Interviewer: The target is the bacterial hydrogenase expression/formation protein HupF/C, with this sequence: MCLAIPGRILELRDDRMALVDMGGITRRVSLDLLEGVGVGDWVTIHVGFAISRIDETEARQTLELLRQIADAMEDPALAGLPVDEPSQAPESRGGPRALR

The starting minibinder is: HSNHLSPAEIIAFIGQARTVISIAIQLIRKGKVDDEVIKKYVRRTFEEMDVENPDEYVEEVMEFVKEVADTGDYEEISEMAEEFIEKLIDKLLQ

Predicted complex (target, then binder):
């Protein structure tokens, strides 16, 4: 399910914090639970913590699945699934469902 | 009993509890992360679910994961975790 979202580490910060790209959104994430991760590494994130390291292939497969779920949620037959983020989806700047 | 949780909210709680318990057990077994850091992660999980007393959940989870971390049988741990999560649900619905 979508309890842990993949992200790529962009920058390391003080106090074992990192900036992480989570599908186009940059978030501050704690690295307190992991060892040996750095810029360019992929991790899964839960409640603001990086909880495991994953390889790029797994991360991309997961992000693609999440993208497919998000697209299905915009289908009127699937609208109404409880999700906190859809009101500010990255597509807010696009035209009427411009294909990418 | 003062909360009227939907089935979806209960399902989300179960998923969050399973995730945090699984990760906490792994962290305890590896022994490379201080208990206080693990507690911070566990606490954040319950805080995000808006439970009444996050620290009660943290205390119970930490006690459970430390107790089972030395058990080598994966299937036994899985069964114990499911029973433990049922207790957490009972507390949530109390």
């Amino acid at each position: 399910m979508c309890l842990a979202i993949p992200g790529r580490i962009l920058e390391l910060r003080d106090d074992r914090m990192a900036l992480v790209d989570m599908g186009g959104i940059t978030r501050r994430v704690s690295l307190d639970l992991l060892e040996g991760v750095g810029v360019g590494d992929w991790v899964t994130i839960h409640v603001g913590f990086a909880i495991s390291r994953i390889d790029e292939t797994e991360a991309r497969q997961t992000l693609e699945l999440l993208r497919q779920i998000a697209d299905a949620m915009e289908d009127p037959a699937l609208a109404g699934l409880p999700v906190d983020e859809p009101s500010q989806a990255p597509e807010s700047r696009g035209g009427p469902r411009a294909l990418r | 009993h003062s909360n009227h949780l939907s089935p979806a909210e209960i399902i989300a709680f179960i998923g969050q509890a399973r995730t945090v318990i699984s990760i906490a057990i792994q962290l305890i077994r590896k022994g490379k992360v201080d208990d206080e850091v693990i507690k911070k992660y566990v606490r954040r999980t319950f805080e995000e679910m808006d439970v009444e007393n996050p620290d009660e959940y943290v205390e119970e989870v930490m006690e459970f994961v430390k107790e089972v971390a030395d058990t080598g049988d994966y299937e036994e741990i899985s069964e114990m975790a499911e029973e433990f999560i049922e207790k957490l649900i009972d507390k949530l619905l109390q």

Designer: All structures here, and all verdicts on whether binding rises, falls or holds, are computed rather than measured.

Interviewer: In the first round, is the binder variant Y41K+R44D worth synthesizing if my goal is tighter binding?

Designer: No, it is predicted to bind far worse. In the starting design, Tyr41 on the binder's second helix lies against the target's Leu33, His46, Val47, Phe49 and Ile51, and hydrogen-bonds to His46. The binder's Arg44 rests on target Val47 and Phe49 and hydrogen-bonds to the Val47 backbone. The variant has no reliable docked arrangement. Trading an aromatic ring for a charge on this largely nonpolar patch probably hurts, though either substitution could be responsible. The starting design remains the baseline.

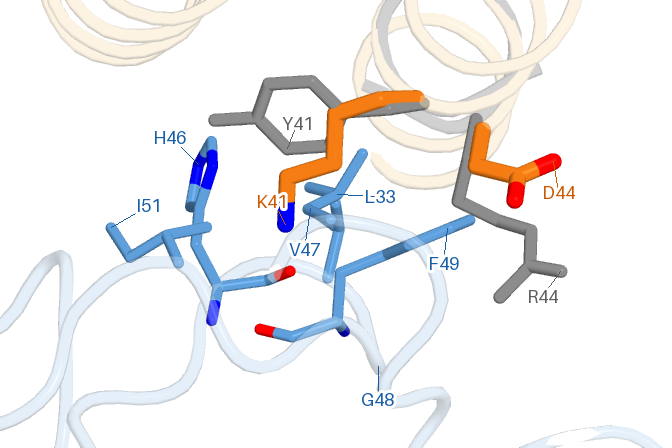
Y41K+R44D is overlaid on the earlier pose near target Leu33, His46, Val47, Phe49 and Ile51, with old side chains gray, new ones orange and target residues blue. In every panel, a dashed line is a polar contact in that particular model; the text follows the consensus of the predictions, so the two can differ.

Interviewer: Which better describes I23T: a stronger binder than the baseline, or a weaker one?

Designer: A stronger one, by prediction. Position 23, on the binder's first helix, touches target Ile51 as either isoleucine or threonine, so the contacts don't explain the gain. The smaller, more polar threonine may simply fit the space better. I23T joins the baseline.

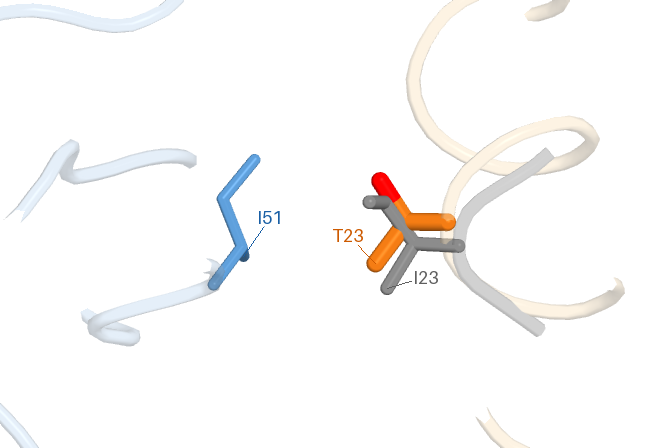
I23T is shown beside target Ile51.

Interviewer: Quick sanity check on Y41N: gain, loss, or wash?

Designer: A large predicted loss, and this time the binder's Tyr41 is changed alone. Asparagine can form hydrogen bonds, but it is short and polar, and probably cannot cover the surface from target Leu33 to Ile51 as the ring does. No convincing complex emerges, so the tyrosine stays.

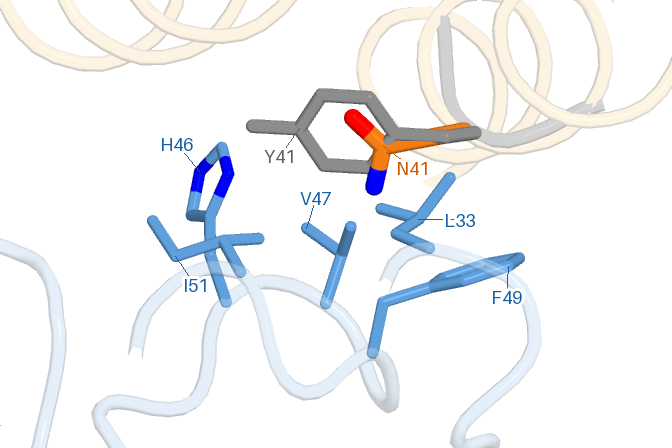
Y41N is overlaid on the earlier pose among target Leu33, His46, Val47, Phe49 and Ile51.

Interviewer: Tell me what Y41F+E48Q does to affinity for the target.

Designer: It lowers the predicted affinity sharply, leaving no trustworthy pose. Phenylalanine keeps the ring at binder position 41 but lacks the hydroxyl, the likely partner in the hydrogen bond to target His46. Glutamine removes the charge from the binder's Glu48, which lies against target Val47. The missing hydroxyl is a plausible cause, but this pair doesn't isolate it. Neither substitution is kept.

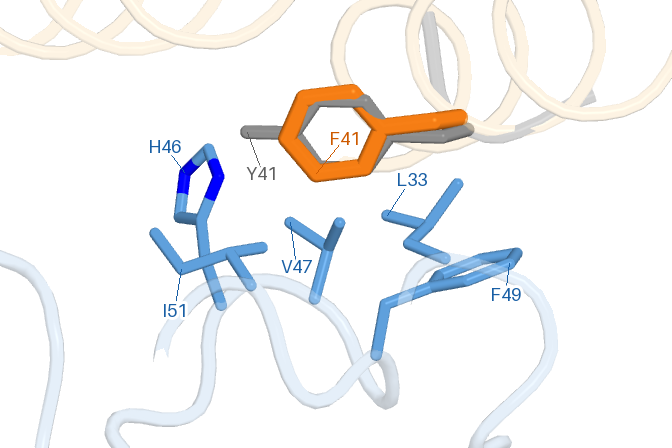
Y41F is placed on the earlier pose with target Leu33, His46, Val47, Phe49 and Ile51.

Interviewer: Would Q16H+V37L+K40R be worth making for tighter binding?

Designer: Probably not; predicted binding is about the same. Like the glutamine before it, His16 on the binder's first helix touches target Leu3 and hydrogen-bonds to target His46. On the second helix, Leu37 still meets target Asp32, and Arg40 keeps the lysine's salt bridge to Asp32 and its contact with target Phe49. The pose shifts, and the binder's Thr19 reaches target Cys2 and the Leu3 backbone, without net benefit. The baseline stands.

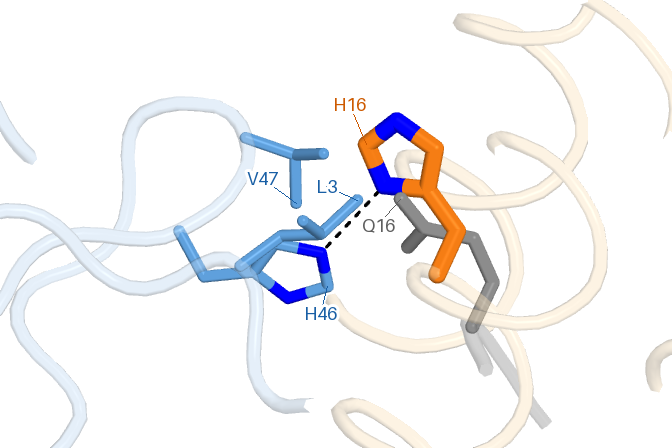
Q16H appears with target Leu3, His46 and Val47.

Interviewer: Is K32R+E48F stronger or weaker than the baseline?

Designer: Much weaker in the prediction. In the baseline, Lys32 in a binder loop touches target Glu35, and the binder's Glu48 touches target Val47. The variant finds no dependable pose. Arginine preserves the positive charge, whereas phenylalanine replaces an acid with a bulky ring, so I suspect E48F, though this round cannot separate them. Both are dropped.

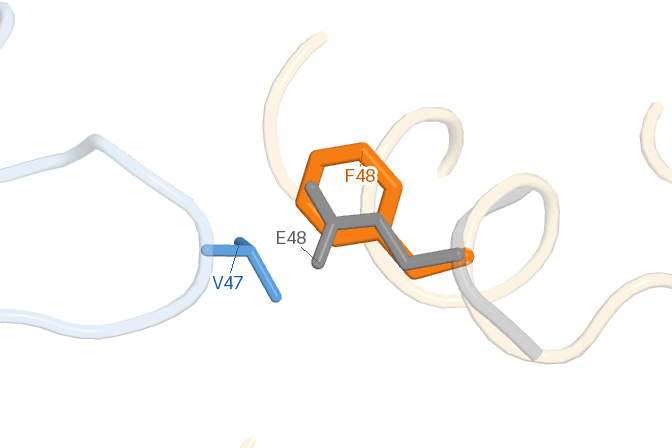
E48F is overlaid on the earlier pose next to target Val47.

Interviewer: And T19I+K40R: gain, loss, or wash?

Designer: A predicted gain. The binder's Ile19 lies against target His46, as the threonine does, but offers the ring more nonpolar surface. Its Arg40 keeps the salt bridge to target Asp32 while losing touch with Phe49. The pose shifts, and binder Gln16 gains a hydrogen bond to the target's Cys2 backbone. K40R also appears in an earlier neutral combination, which hints at Ile19 as the contributor without proving it. Both enter the baseline.

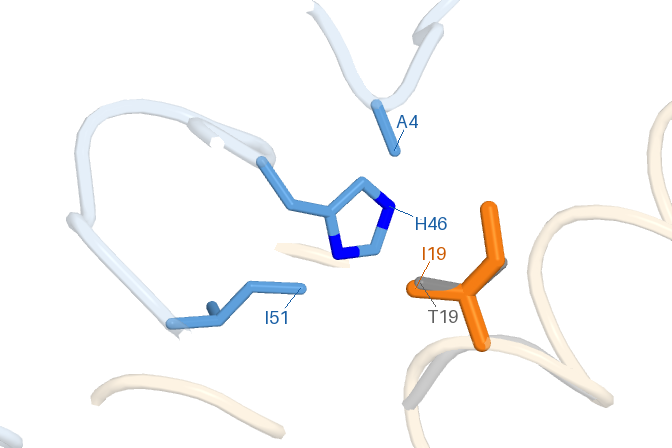
T19I is shown near target Ala4, His46 and Ile51, with the old binder laid onto the new pose.

Interviewer: What does H4N+S6D do to affinity?

Designer: It leaves the computed affinity essentially unchanged. Both positions lie in the loop at the binder's N-terminus, and neither holds a steady contact with the target before or after. The pose moves, but the new side chains seem to have nothing to engage. They are not carried forward.

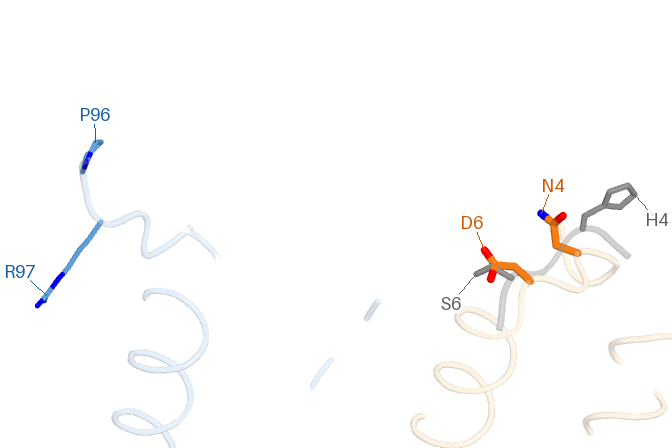
H4N+S6D is shown with target Pro96 and Arg97.

Interviewer: If I want tighter binding, should I synthesize L5E?

Designer: Probably not; it is predicted to bind about as well as the baseline. Neither leucine nor glutamate at this binder loop position keeps contact with the target. As the pose shifts, the binder's Arg44 loses its hydrogen bond to the target's Val47 backbone, which suggests that bond is dispensable. Leu5 stays.

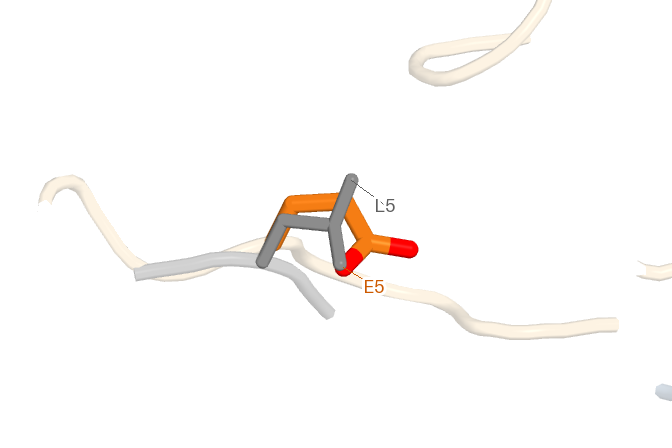
L5E is shown with the old binder laid onto the new pose and no target residue near enough to draw.

Interviewer: Does Q16H+Q26R+K87R make a stronger binder or a weaker one?

Designer: A stronger one, as modelled. The binder's Gln26, on the first helix, has no lasting target contact, but the longer Arg26 hydrogen-bonds to the backbone of target Ile51 and lies against target Arg100. Binder His16 keeps the hydrogen bond to target His46 and trades the glutamine's contacts with Cys2 for one with Leu3. In the shifted pose, binder Ile19 also reaches Leu3. Position 87, on the fourth helix, stays off the interface. Arg26 is an attractive explanation, since its guanidinium group suits a backbone carbonyl, but it isn't tested alone. All three join the baseline.

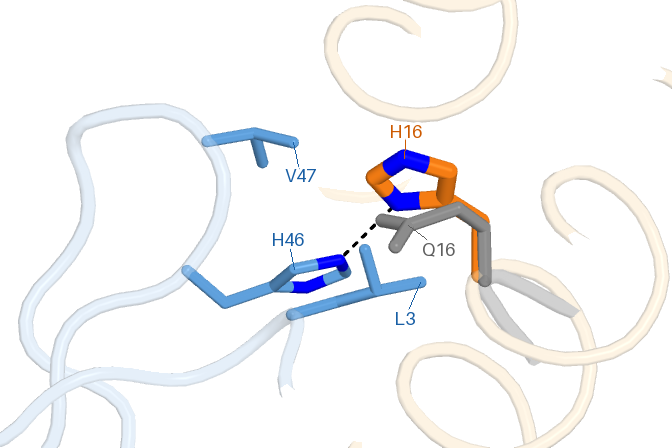
Q16H is shown by target Leu3, His46 and Val47, with the old binder laid onto the new pose.

Interviewer: Quick check on K32R alone: gain, loss, or wash?

Designer: A predicted wash. The binder's Arg32 keeps the lysine's contact with target Glu35 and adds a salt bridge as the pose shifts. Charge pairs exposed to water often bring little, which may apply here. This also points toward E48F as the trouble in the earlier pair, although the baseline has since changed. Lys32 stays.

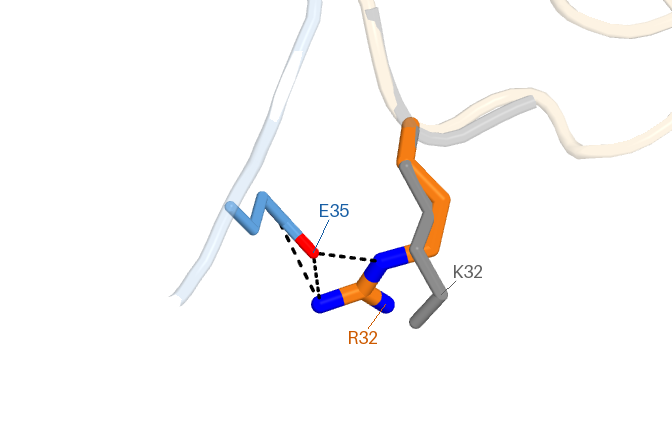
K32R is drawn beside target Glu35.

Interviewer: Tell me how E82D affects affinity.

Designer: The predicted affinity stays about level, despite a shift in pose. This shortens an acidic side chain on the binder's fourth helix, and neither version makes steady contact with the target. The baseline is unchanged.

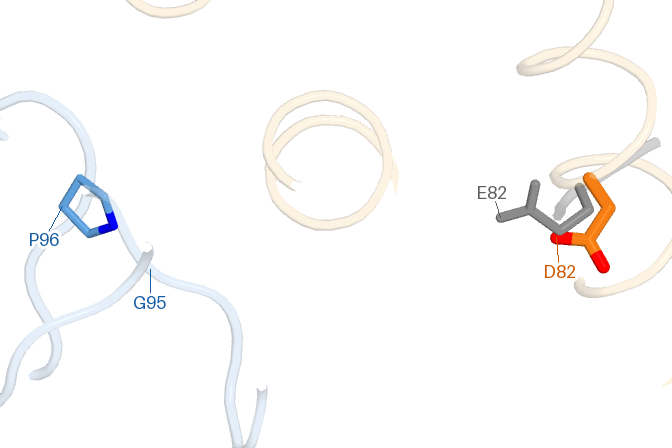
E82D is shown with target Gly95 and Pro96.

Interviewer: Is K32M+V33I+S78D worth synthesizing for a tighter grip?

Designer: Probably not; modelled binding looks unchanged. The binder's Met32 only grazes target Glu35, again suggesting that a charge there matters little. Next to it, binder Ile33 rests on target Leu33 as the valine does, preserving a nonpolar pairing. Position 78, on the fourth helix, remains out of contact. None is kept.

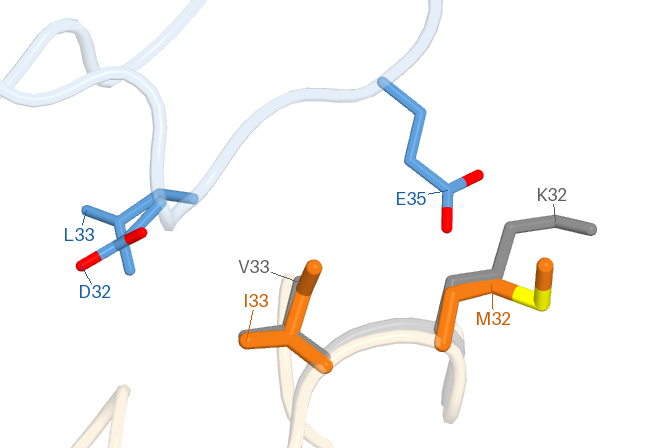
V33I and K32M appear with target Asp32, Leu33 and Glu35.

Interviewer: Which describes I19L+V37A+S78Q better, stronger or weaker?

Designer: Neither; it is predicted to bind equivalently. The binder's Leu19 keeps the contacts with target Leu3 and His46 and adds Ile51. Its smaller Ala37 still touches target Asp32, and Gln78 finds no partner. The pose shifts and binder Lys32 leaves target Glu35. Positions 19 and 37 seem to tolerate these nonpolar swaps, though opposing effects could cancel. The baseline holds.

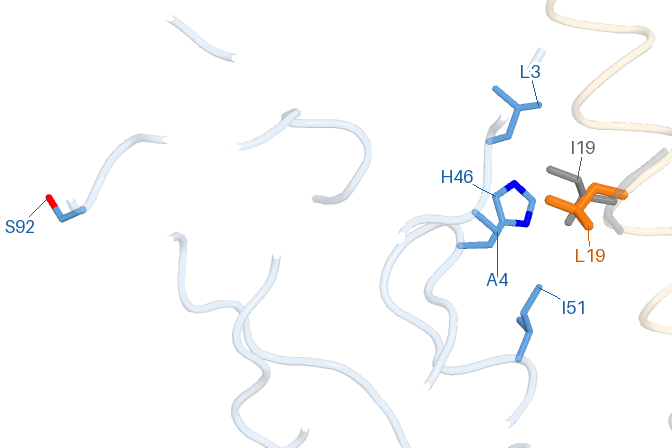
I19L is shown among target Leu3, Ala4, His46, Ile51 and Ser92.

Interviewer: How about R18H+R26V+T45M: gain, loss, or wash?

Designer: A large loss, by prediction. The binder's short Val26 loses the arginine's hydrogen bond to the target's Ile51 backbone and its contact with Arg100. On the second helix, Met45 gives up the threonine's contact with target His46, and binder Tyr41 stops packing against that histidine too. Position 18 has no steady contact either way. The losses at 26 and around His46 are both plausible causes, and I can't divide the blame. The variant is discarded.

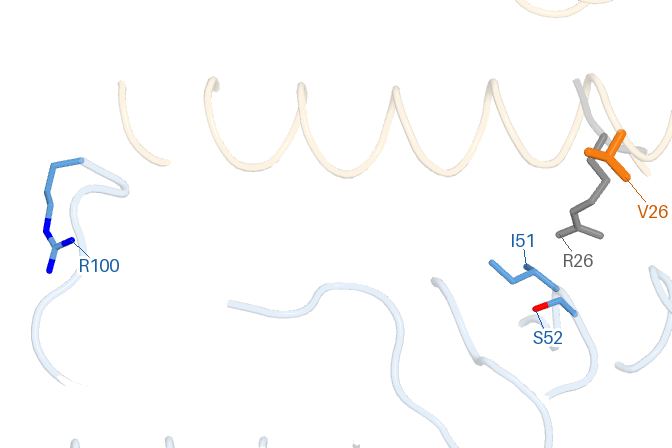
R26V is drawn with target Ile51, Ser52 and Arg100.

Interviewer: What does R18K+T23I+Y41R do to affinity?

Designer: It lowers it greatly in the prediction, and no credible complex forms. Binder position 18 is out of contact in the baseline, and T23I undoes an earlier gain beside target Ile51. Y41R puts a flexible, charged side chain where the tyrosine covers the nonpolar patch and bonds to target His46. That is probably the main damage, since every variant lacking Tyr41 fares badly. The baseline is retained.

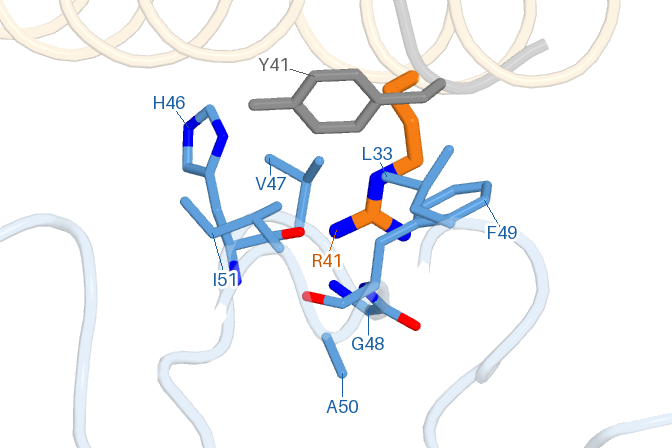
Y41R is overlaid on the earlier pose near target Leu33, His46, Val47, Phe49 and Ile51.

Interviewer: Which design comes out best overall?

Designer: The one carrying Q16H+T19I+I23T+Q26R+K40R+K87R. It is predicted to bind far better than the start, with a confidently modelled interface. Its sequence is: HSNHLSPAEIIAFIGHARIVISTAIRLIRKGKVDDEVIKRYVRRTFEEMDVENPDEYVEEVMEFVKEVADTGDYEEISEMAEEFIERLIDKLLQ

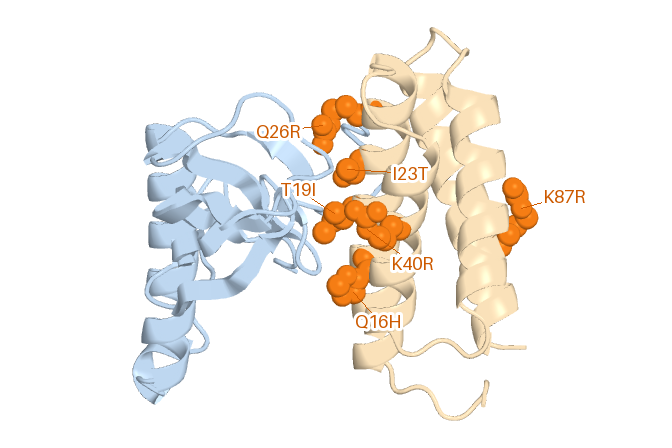
The final complex has the target in pale blue, the binder in pale orange and the side chains that differ from the start as orange spheres.

Interviewer: So what does this target want from a binder?

Designer: The predictions favor two helices covering the target's His46, Val47, Phe49 and Ile51, along with nearby Leu33. At the center they favor tyrosine at binder position 41, offering both a broad ring and a hydrogen bond to His46. Around it, the best design has histidine at 16 and nonpolar isoleucine at 19 against target Leu3 and His46, threonine rather than isoleucine at 23 beside Ile51, and arginine at 26 reaching the Ile51 backbone. It also has a positive side chain at 40 for target Asp32 and a nonpolar one at 33 for Leu33. Of the gains, only Thr23 is isolated.

The predictions argue against replacing binder Tyr41. More tentatively, they favor leaving its Arg26, Arg44, Thr45 and Glu48 alone, since each is replaced only in combinations that fare badly. Tuning the charge at binder position 32, or changing the N-terminal loop or fourth helix, shows no predicted benefit of its own.